# An Antibody Against a Mycoplasmatota NUDIX Protein, Change by Change

The target is a NUDIX domain-containing protein from Mycoplasmatota, and the binder is an antibody Fv. Binder residues carry the prefix H: or L: for heavy or light chain and are numbered sequentially along each chain; residues without a prefix belong to the target.

Target sequence: MEYLDIYDDERNKTGQTTTRGHITNKNNNLLAVFIVVFNHEGKMLIQKRSPDKFISPGVWDLSAGGAVLSGESSFQGAYREAMEEIGYRLDSTRKKPVFSEYYSTFIVDYYLAQTDWDLSKFKIQKEEVDEIKYCDLSEIETLMQKKLFREHSLNIIRLLFEINQNIKF

Starting binder: VH: QVQLQQSGAELARPGASVKLSCKASGYTSNSNVVQWLKQRPGQGLEWIGAIGTKSGKTKFTQKFKDKATLTADKSSTTAYMQLSSLASEDSAVYYCARPTGGYFSFGYWGQGTTLTVSS VL: QAVVTQESALTTSPGETVTLTCRSSTGAVTMSHYVNWVQEKPDHLFTGLIGGTSSRAPGVPARFSGSLIGDKAALIITGAQTEDEAIYFCALQLDGIHVFGGGTKLTVL

Structure prediction before any mutation:
Amino acid sequence: MEYLDIYDDERNKTGQTTTRGHITNKNNNLLAVFIVVFNHEGKMLIQKRSPDKFISPGVWDLSAGGAVLSGESSFQGAYREAMEEIGYRLDSTRKKPVFSEYYSTFIVDYYLAQTDWDLSKFKIQKEEVDEIKYCDLSEIETLMQKKLFREHSLNIIRLLFEINQNIKF
Amino acid sequence: QVQLQQSGAELARPGASVKLSCKASGYTSNSNVVQWLKQRPGQGLEWIGAIGTKSGKTKFTQKFKDKATLTADKSSTTAYMQLSSLASEDSAVYYCARPTGGYFSFGYWGQGTTLTVSS
Amino acid sequence: QAVVTQESALTTSPGETVTLTCRSSTGAVTMSHYVNWVQEKPDHLFTGLIGGTSSRAPGVPARFSGSLIGDKAALIITGAQTEDEAIYFCALQLDGIHVFGGGTKLTVL
């Protein structure tokens, strides 16, 4: 059984844990991560969620993501989720998210990566991920209009593309 | 056009177990998830739990973790809910429901199965 | 545990706009709750109307819309009709678990 650390609204671990599926109270937050992978053409790797997923089954989503487990840092959770879901090893010399969102029950960290990998180099975990592809912004906007992309703010999607264009490595 | 056909009404004694079924037919949705709900007379809906019919993974509301067991056959066309240690408060109509897609969690509904627990 | 609260009953007239609300005891309702609205008509006829807070299910009349208003989710019926008389449930999702409100009985006179 997987345990999650509970964070207060100031992002401090409270010392309490919970299991997935529990609804947290105000001032009790879970930590989640998204990993967003771009290719050299500036296209985002997106994943189609398994039809067996309980949250947003069978729709497209960002490259990888999930809850940060008890005892993990944010980056350790991001590294694990990218490896488990799409077989991608994040650069461990860059451990900072590019931005975070703070909700009443969740803190969400976003990690960007740039890769030269073809789709064939990724190894998807079939229990979590049905399919992957590279898309530009307009293709993702079309999926959102058709209700085939998970509900993210369009402005967050635009921000991710904008950040990718301006990252210096 | 997914249609959900549930098993027929059940009459059970306190302490017994019952197994309810939900069979899907027609065009399948983008989801393999089957959800179960309880409605007592004059009451609202309670969400019991869900099963991914291909993976066998389950999730439950805490209240039902020790009451309900969810299974599915390998074909993924029929899901089952077993209710154990039956008591009078388990008398209700039980529904199965499936998502239409990721946005629409309750797009398809079964007709309901009435369970009566009496001594 | 979260308690989801809805108006127990509302009355409207044909042609009027009515708003049903859905509140969580744990704080503001957000897009991350993936709010669904479900209609129950007589003889336990259930229909999913709205998913993902604001997305109308196929075949659902355009007069039904969903949104967030302040800290609550809302189902808005613009130009209510007599056949809209029903019980309306909201459901909030957190990590794959759904929590239903008690339902709102809408009467259209």

Every structure and binding effect described here was computed, and none was measured in a laboratory.

## CDR-L1 and CDR-H1

Round 1 tried M to F at position L:31. This CDR-L1 methionine lay against the target's E151. The change was predicted to leave the binder as potent as the incumbent, which stayed in place. The new phenylalanine rested on the same glutamate. Both side chains are hydrophobic and neither offers E151 a charge partner, which may be why little moved.

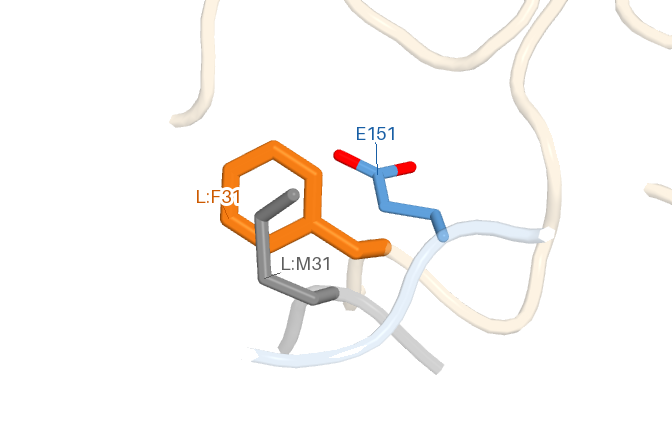
M to F at L:31 beside target residue E151, with the old side chain in gray, the new one in orange and the target in blue. In every panel, a dashed line is a polar contact in that particular model; the text goes by what most predictions agree on, which may be fewer bonds.

Round 2 tried V to I at position H:33, in CDR-H1. The valine touched D52 and F54. As a result of the change, predicted affinity increased, and I33 was carried forward. The isoleucine kept both contacts and also reached K53 and P57. It is still a greasy, branched side chain, only slightly larger, so the likely gain is fuller contact with the target's loop.

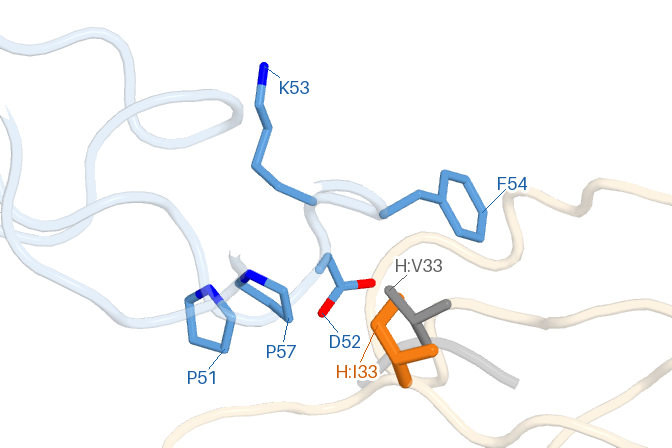
V to I at H:33, facing target residues D52, K53, F54 and P57, with P51 nearby.

## Around K147 and R20

Round 3 tried S to T at position L:55, in CDR-L2, where the serine only grazed K147 and E151. Against the incumbent, the predicted verdict was equivalent, so the serine stayed. The threonine sat more firmly on K147, but the change added just one methyl group to a side chain that was already small and polar. That modest difference may explain the flat result.

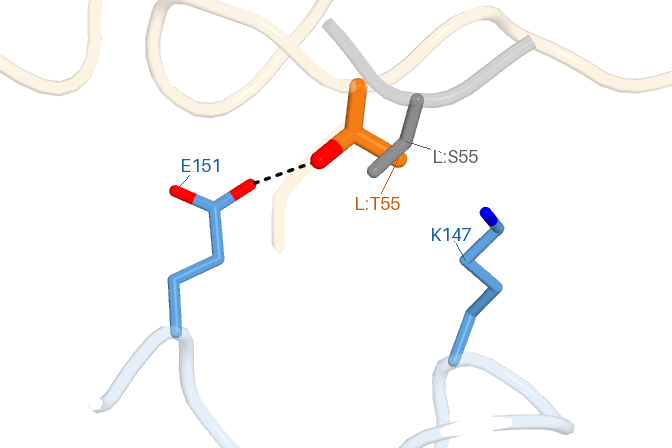
S to T at L:55, near target residues K147 and E151.

Round 4 combined two changes: Y to F at position H:103, in CDR-H3, and D to S at position L:95, in CDR-L3. Y103 lay against K147, R150 and E151, and its side chain hydrogen-bonded to the backbone of F149. D95 sat against R20 and G21. The pair was predicted to reduce affinity for the target by a large margin, and both changes were dropped. F103 kept its neighbors and gained contact with F149, but without a hydroxyl it could not keep the hydrogen bond. S95 touched only G21 and no longer carried a negative charge to set against R20. Either loss could have hurt, and this round cannot divide the blame. A new contact between L:Q93 and I55 did not make up for it.

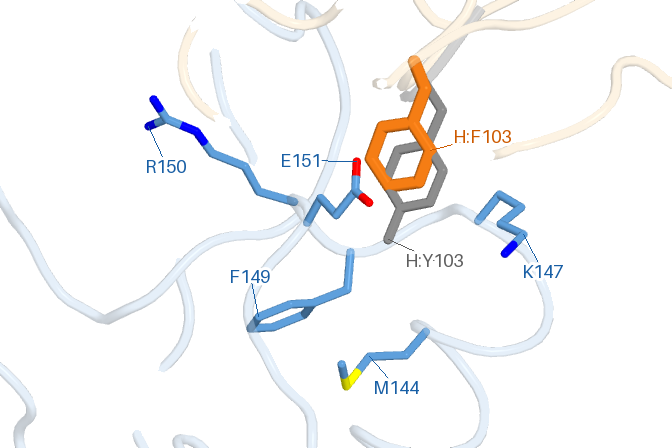
Y to F at H:103, among target residues K147, F149, R150 and E151.

Round 5 tried G to L at position L:96, next door in CDR-L3, where the glycine just brushed F54 and I55. The change was judged likely to be neutral for binding, and the glycine was kept. The leucine did reach R20 and I55, and L:D95 picked up a side-chain hydrogen bond to the backbone of G21. The contacts do not explain why these apparent gains brought no predicted benefit.

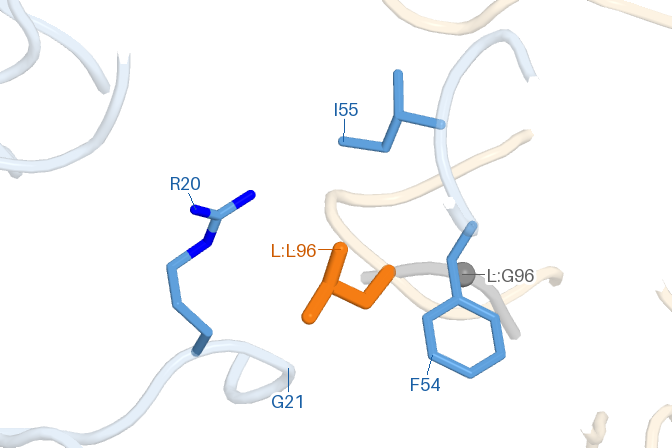
G to L at L:96, near target residues R20, G21, F54 and I55.

Round 6 returned to position L:95, this time alone, with D to R. The aspartate was again touching R20 and G21. The change was predicted to make the binder less potent than the incumbent, so D95 remained. The arginine still met R20 but lost G21. Placing one positive charge beside another, where there had been an opposite pair, is the likely problem.

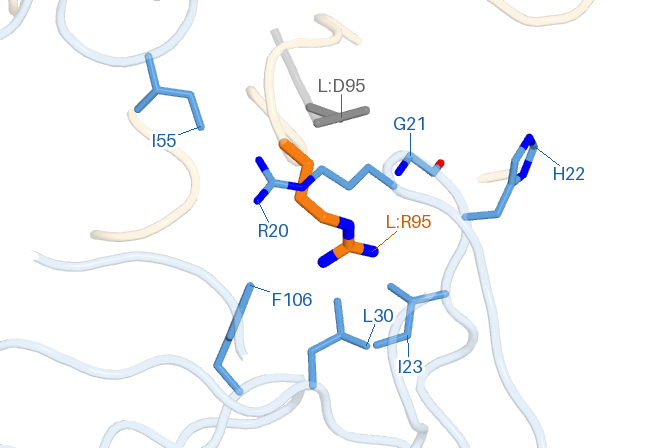
D to R at L:95, beside target residues R20 and G21.

## CDR-L1 and CDR-H2

Round 7 tried T to S at position L:26, in CDR-L1, where the threonine made only glancing contact with T24 and N25. As a result of the change, affinity was predicted to hold, and the incumbent stood. The shorter serine made no lasting contact with the target, which suggests that the threonine's light touch had been worth little.

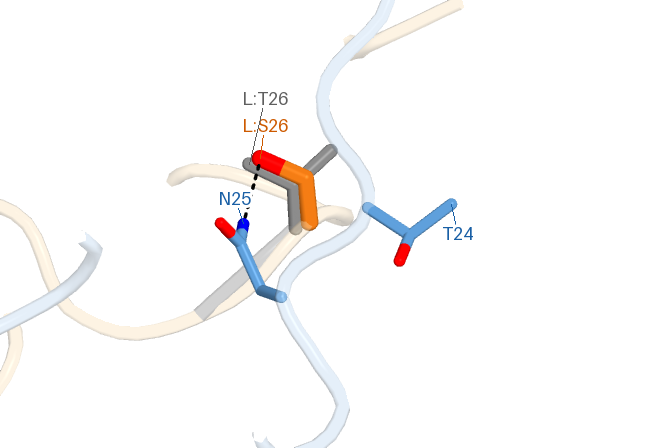
T to S at L:26, near target residues T24 and N25.

Round 8 tried G to N at position H:56, in CDR-H2, where the glycine came only marginally close to D52. The prediction again read equivalent to the incumbent, and the glycine stayed. The asparagine was no closer to D52 in any meaningful way, so its polar side chain probably had nothing to work with.

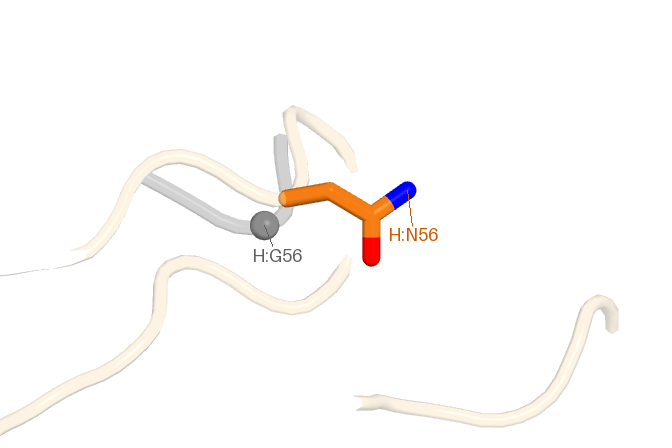
G to N at H:56, with no target residue close enough to be drawn.

## CDR-H3

Round 9 combined G to Y at position H:102 with T to H at position L:26. G102 skimmed S56 and V59, while T26 had its faint contact with T24 and N25. Together the changes were predicted to reduce affinity for the target, and neither was kept. Y102 spread over S56, V59, R150 and E151, and H26 lightly touched I23 and T24. Meanwhile, the neighboring H:Y103 lost its hydrogen bond to the backbone of F149. The bulky new tyrosine may have crowded it, although the paired change leaves that unproven.

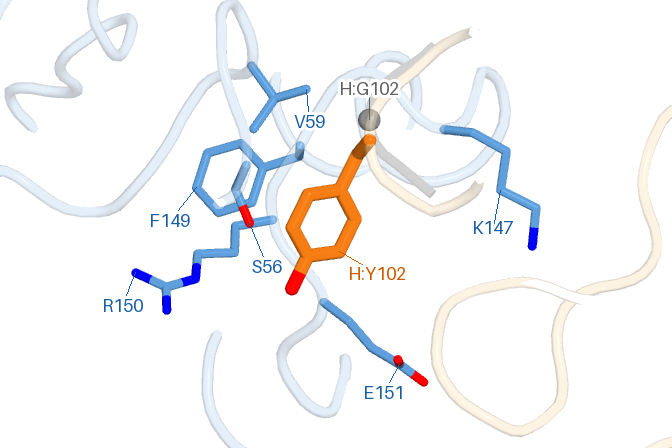
G to Y at H:102, against target residues S56, V59, R150 and E151.

Round 10 tried Y to R at position H:103. The tyrosine still had its contacts with K147, R150 and E151 and its hydrogen bond to the backbone of F149. The change was judged likely to be beneficial for binding, and R103 joined the incumbent. The arginine kept the hydrogen bond and the contacts with K147 and E151, gave up R150, and formed a salt bridge with E151. That pairing of opposite charges is the probable reason. Nearby, H:P99 now touched P57 and the backbone of L:R56 hydrogen-bonded to K147, while H:I33 moved off P57.

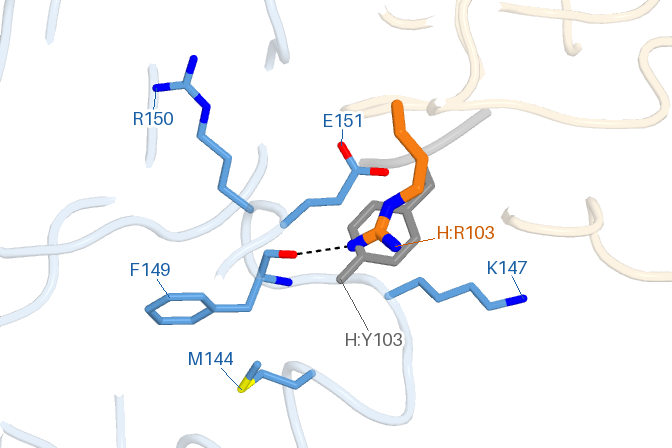
Y to R at H:103, with target residues K147, F149, R150 and E151.

Round 11 combined R to N at position H:103 with L to N at position L:94, in CDR-L3. R103 held its salt bridge with E151 and its hydrogen bond to the backbone of F149; L94 made slight contact with G21. The pair was predicted to leave the binder less potent than the incumbent, which was retained. N103 is shorter and uncharged, and it made a hydrogen bond to S56 in place of the arginine's contacts. N94 only skirted H22, and L:Q93 lost its hydrogen bond to the backbone of F54. The missing salt bridge is a plausible cause, but the two changes were not separated.

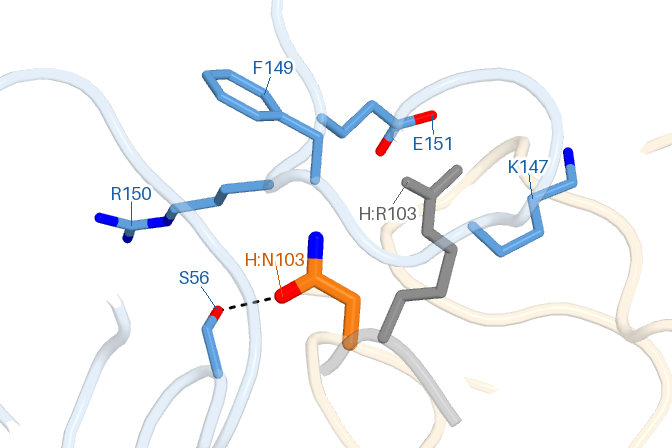
R to N at H:103, near target residues S56, K147, F149 and E151.

## CDR-H2 beside F54

Round 12 tried K to E at position H:59, where the lysine lay along F54. As a result of the change, predicted affinity decreased sharply, and K59 stayed. The model could not place the glutamate reliably, so there are no new contacts to interpret. The change reverses the side chain's charge, which may matter, but contact with F54 alone does not explain so large a drop.

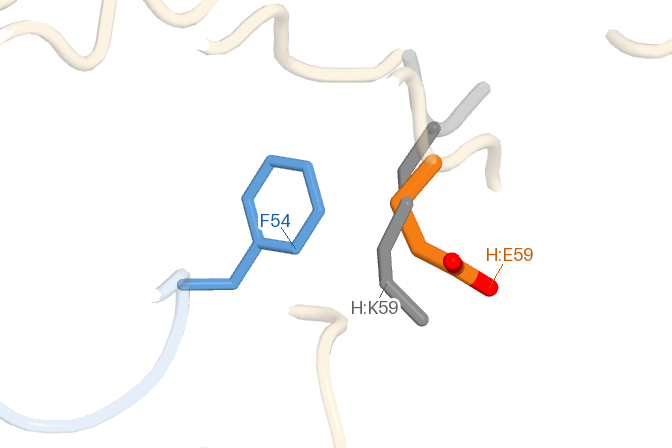
K to E at H:59, beside target residue F54.

## From P51 to V59

Round 13 combined two changes in CDR-H1: N to L at position H:30 and N to R at position H:32. N30 touched G58. N32 touched P51, paired with it backbone to backbone, and hydrogen-bonded to D52 through its side chain. Against the incumbent, the predicted verdict was better, and both changes were carried forward. L30 still sat on G58. R32 preserved the backbone pairing and met D52 with a salt bridge, a likely source of the gain, though L30's share is unknown. The backbone hydrogen bond from L:R56 to K147 was lost.

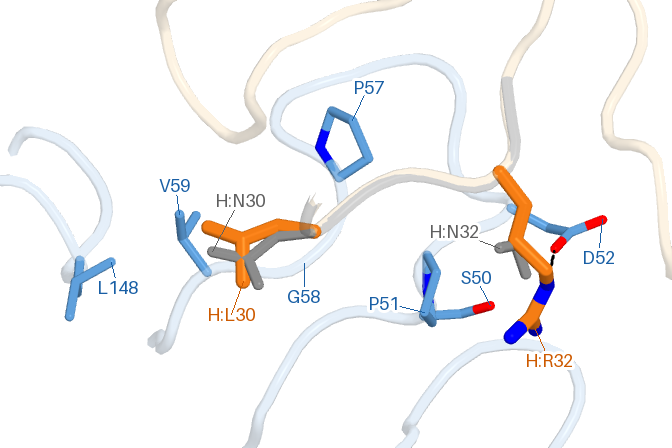
N to L at H:30 and N to R at H:32, around target residues P51, D52 and G58.

Round 14 tried G to T at position H:101, in CDR-H3, where the glycine passed close to P57 and V59. The change was predicted to reduce affinity for the target, so the glycine stayed. The threonine found no stable contact of its own, and the neighboring H:G102 lost its backbone-to-backbone hydrogen bond with P57. A side chain here may disturb the loop. L:S55 also came away from K147, while new contacts from H:I33 to P57 and L:S32 to F106, and a restored L:R56 hydrogen bond to K147, did not compensate.

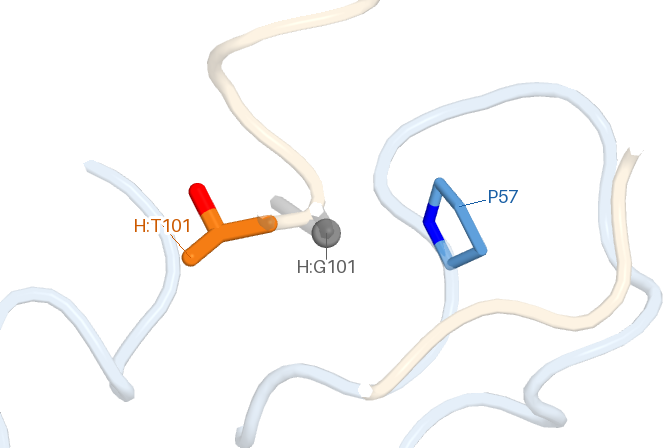
G to T at H:101, near target residue P57.

## The final design

The best design was the incumbent from round 13, carrying I33, R103, L30 and R32, all in the heavy chain. It was predicted to bind far better than the starting binder.

Final binder: VH: QVQLQQSGAELARPGASVKLSCKASGYTSLSRIVQWLKQRPGQGLEWIGAIGTKSGKTKFTQKFKDKATLTADKSSTTAYMQLSSLASEDSAVYYCARPTGGRFSFGYWGQGTTLTVSS VL: QAVVTQESALTTSPGETVTLTCRSSTGAVTMSHYVNWVQEKPDHLFTGLIGGTSSRAPGVPARFSGSLIGDKAALIITGAQTEDEAIYFCALQLDGIHVFGGGTKLTVL

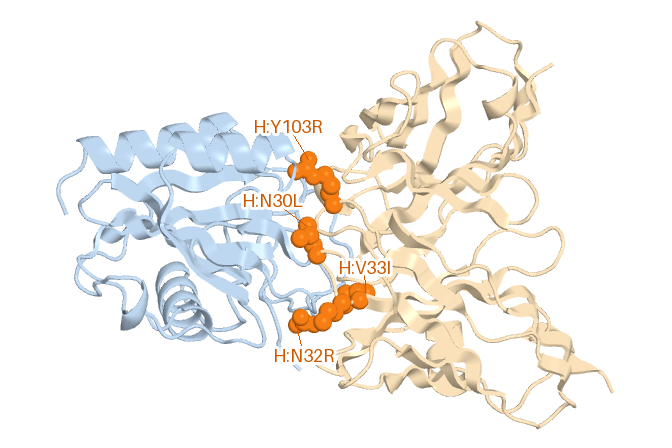
The whole final complex, with the target in pale blue, the binder in pale orange and the changed side chains as orange spheres.

## What this target wants from a binder

The predictions favor a heavy chain that grips the loop from S50 to V59. At H:33, they favor a branched, greasy side chain, with isoleucine ahead of valine, against D52 and F54. At H:32, an arginine facing D52 looks favorable, though it was tested only alongside leucine at H:30.

H:103 favors a long, positively charged side chain that can reach both E151 and the backbone of F149. Tyrosine served less well than arginine; phenylalanine and asparagine accompanied losses, but each arrived with a second change. At H:59, lysine is worth keeping and glutamate worth avoiding.

On the light chain, L:95 favors aspartate near R20 and argues against arginine; serine there was tested only in a losing pair. The glycine at H:101 is best left alone, and bulk at H:102 deserves caution, since tyrosine there was never tried by itself.

Elsewhere there is freedom but little to gain from what was tried: phenylalanine at L:31, threonine at L:55, leucine at L:96, serine at L:26 and asparagine at H:56 were all predicted to be neutral. The broad lesson is to match charge at D52, E151 and R20, fill the space by F54, and not to count on extra contact alone.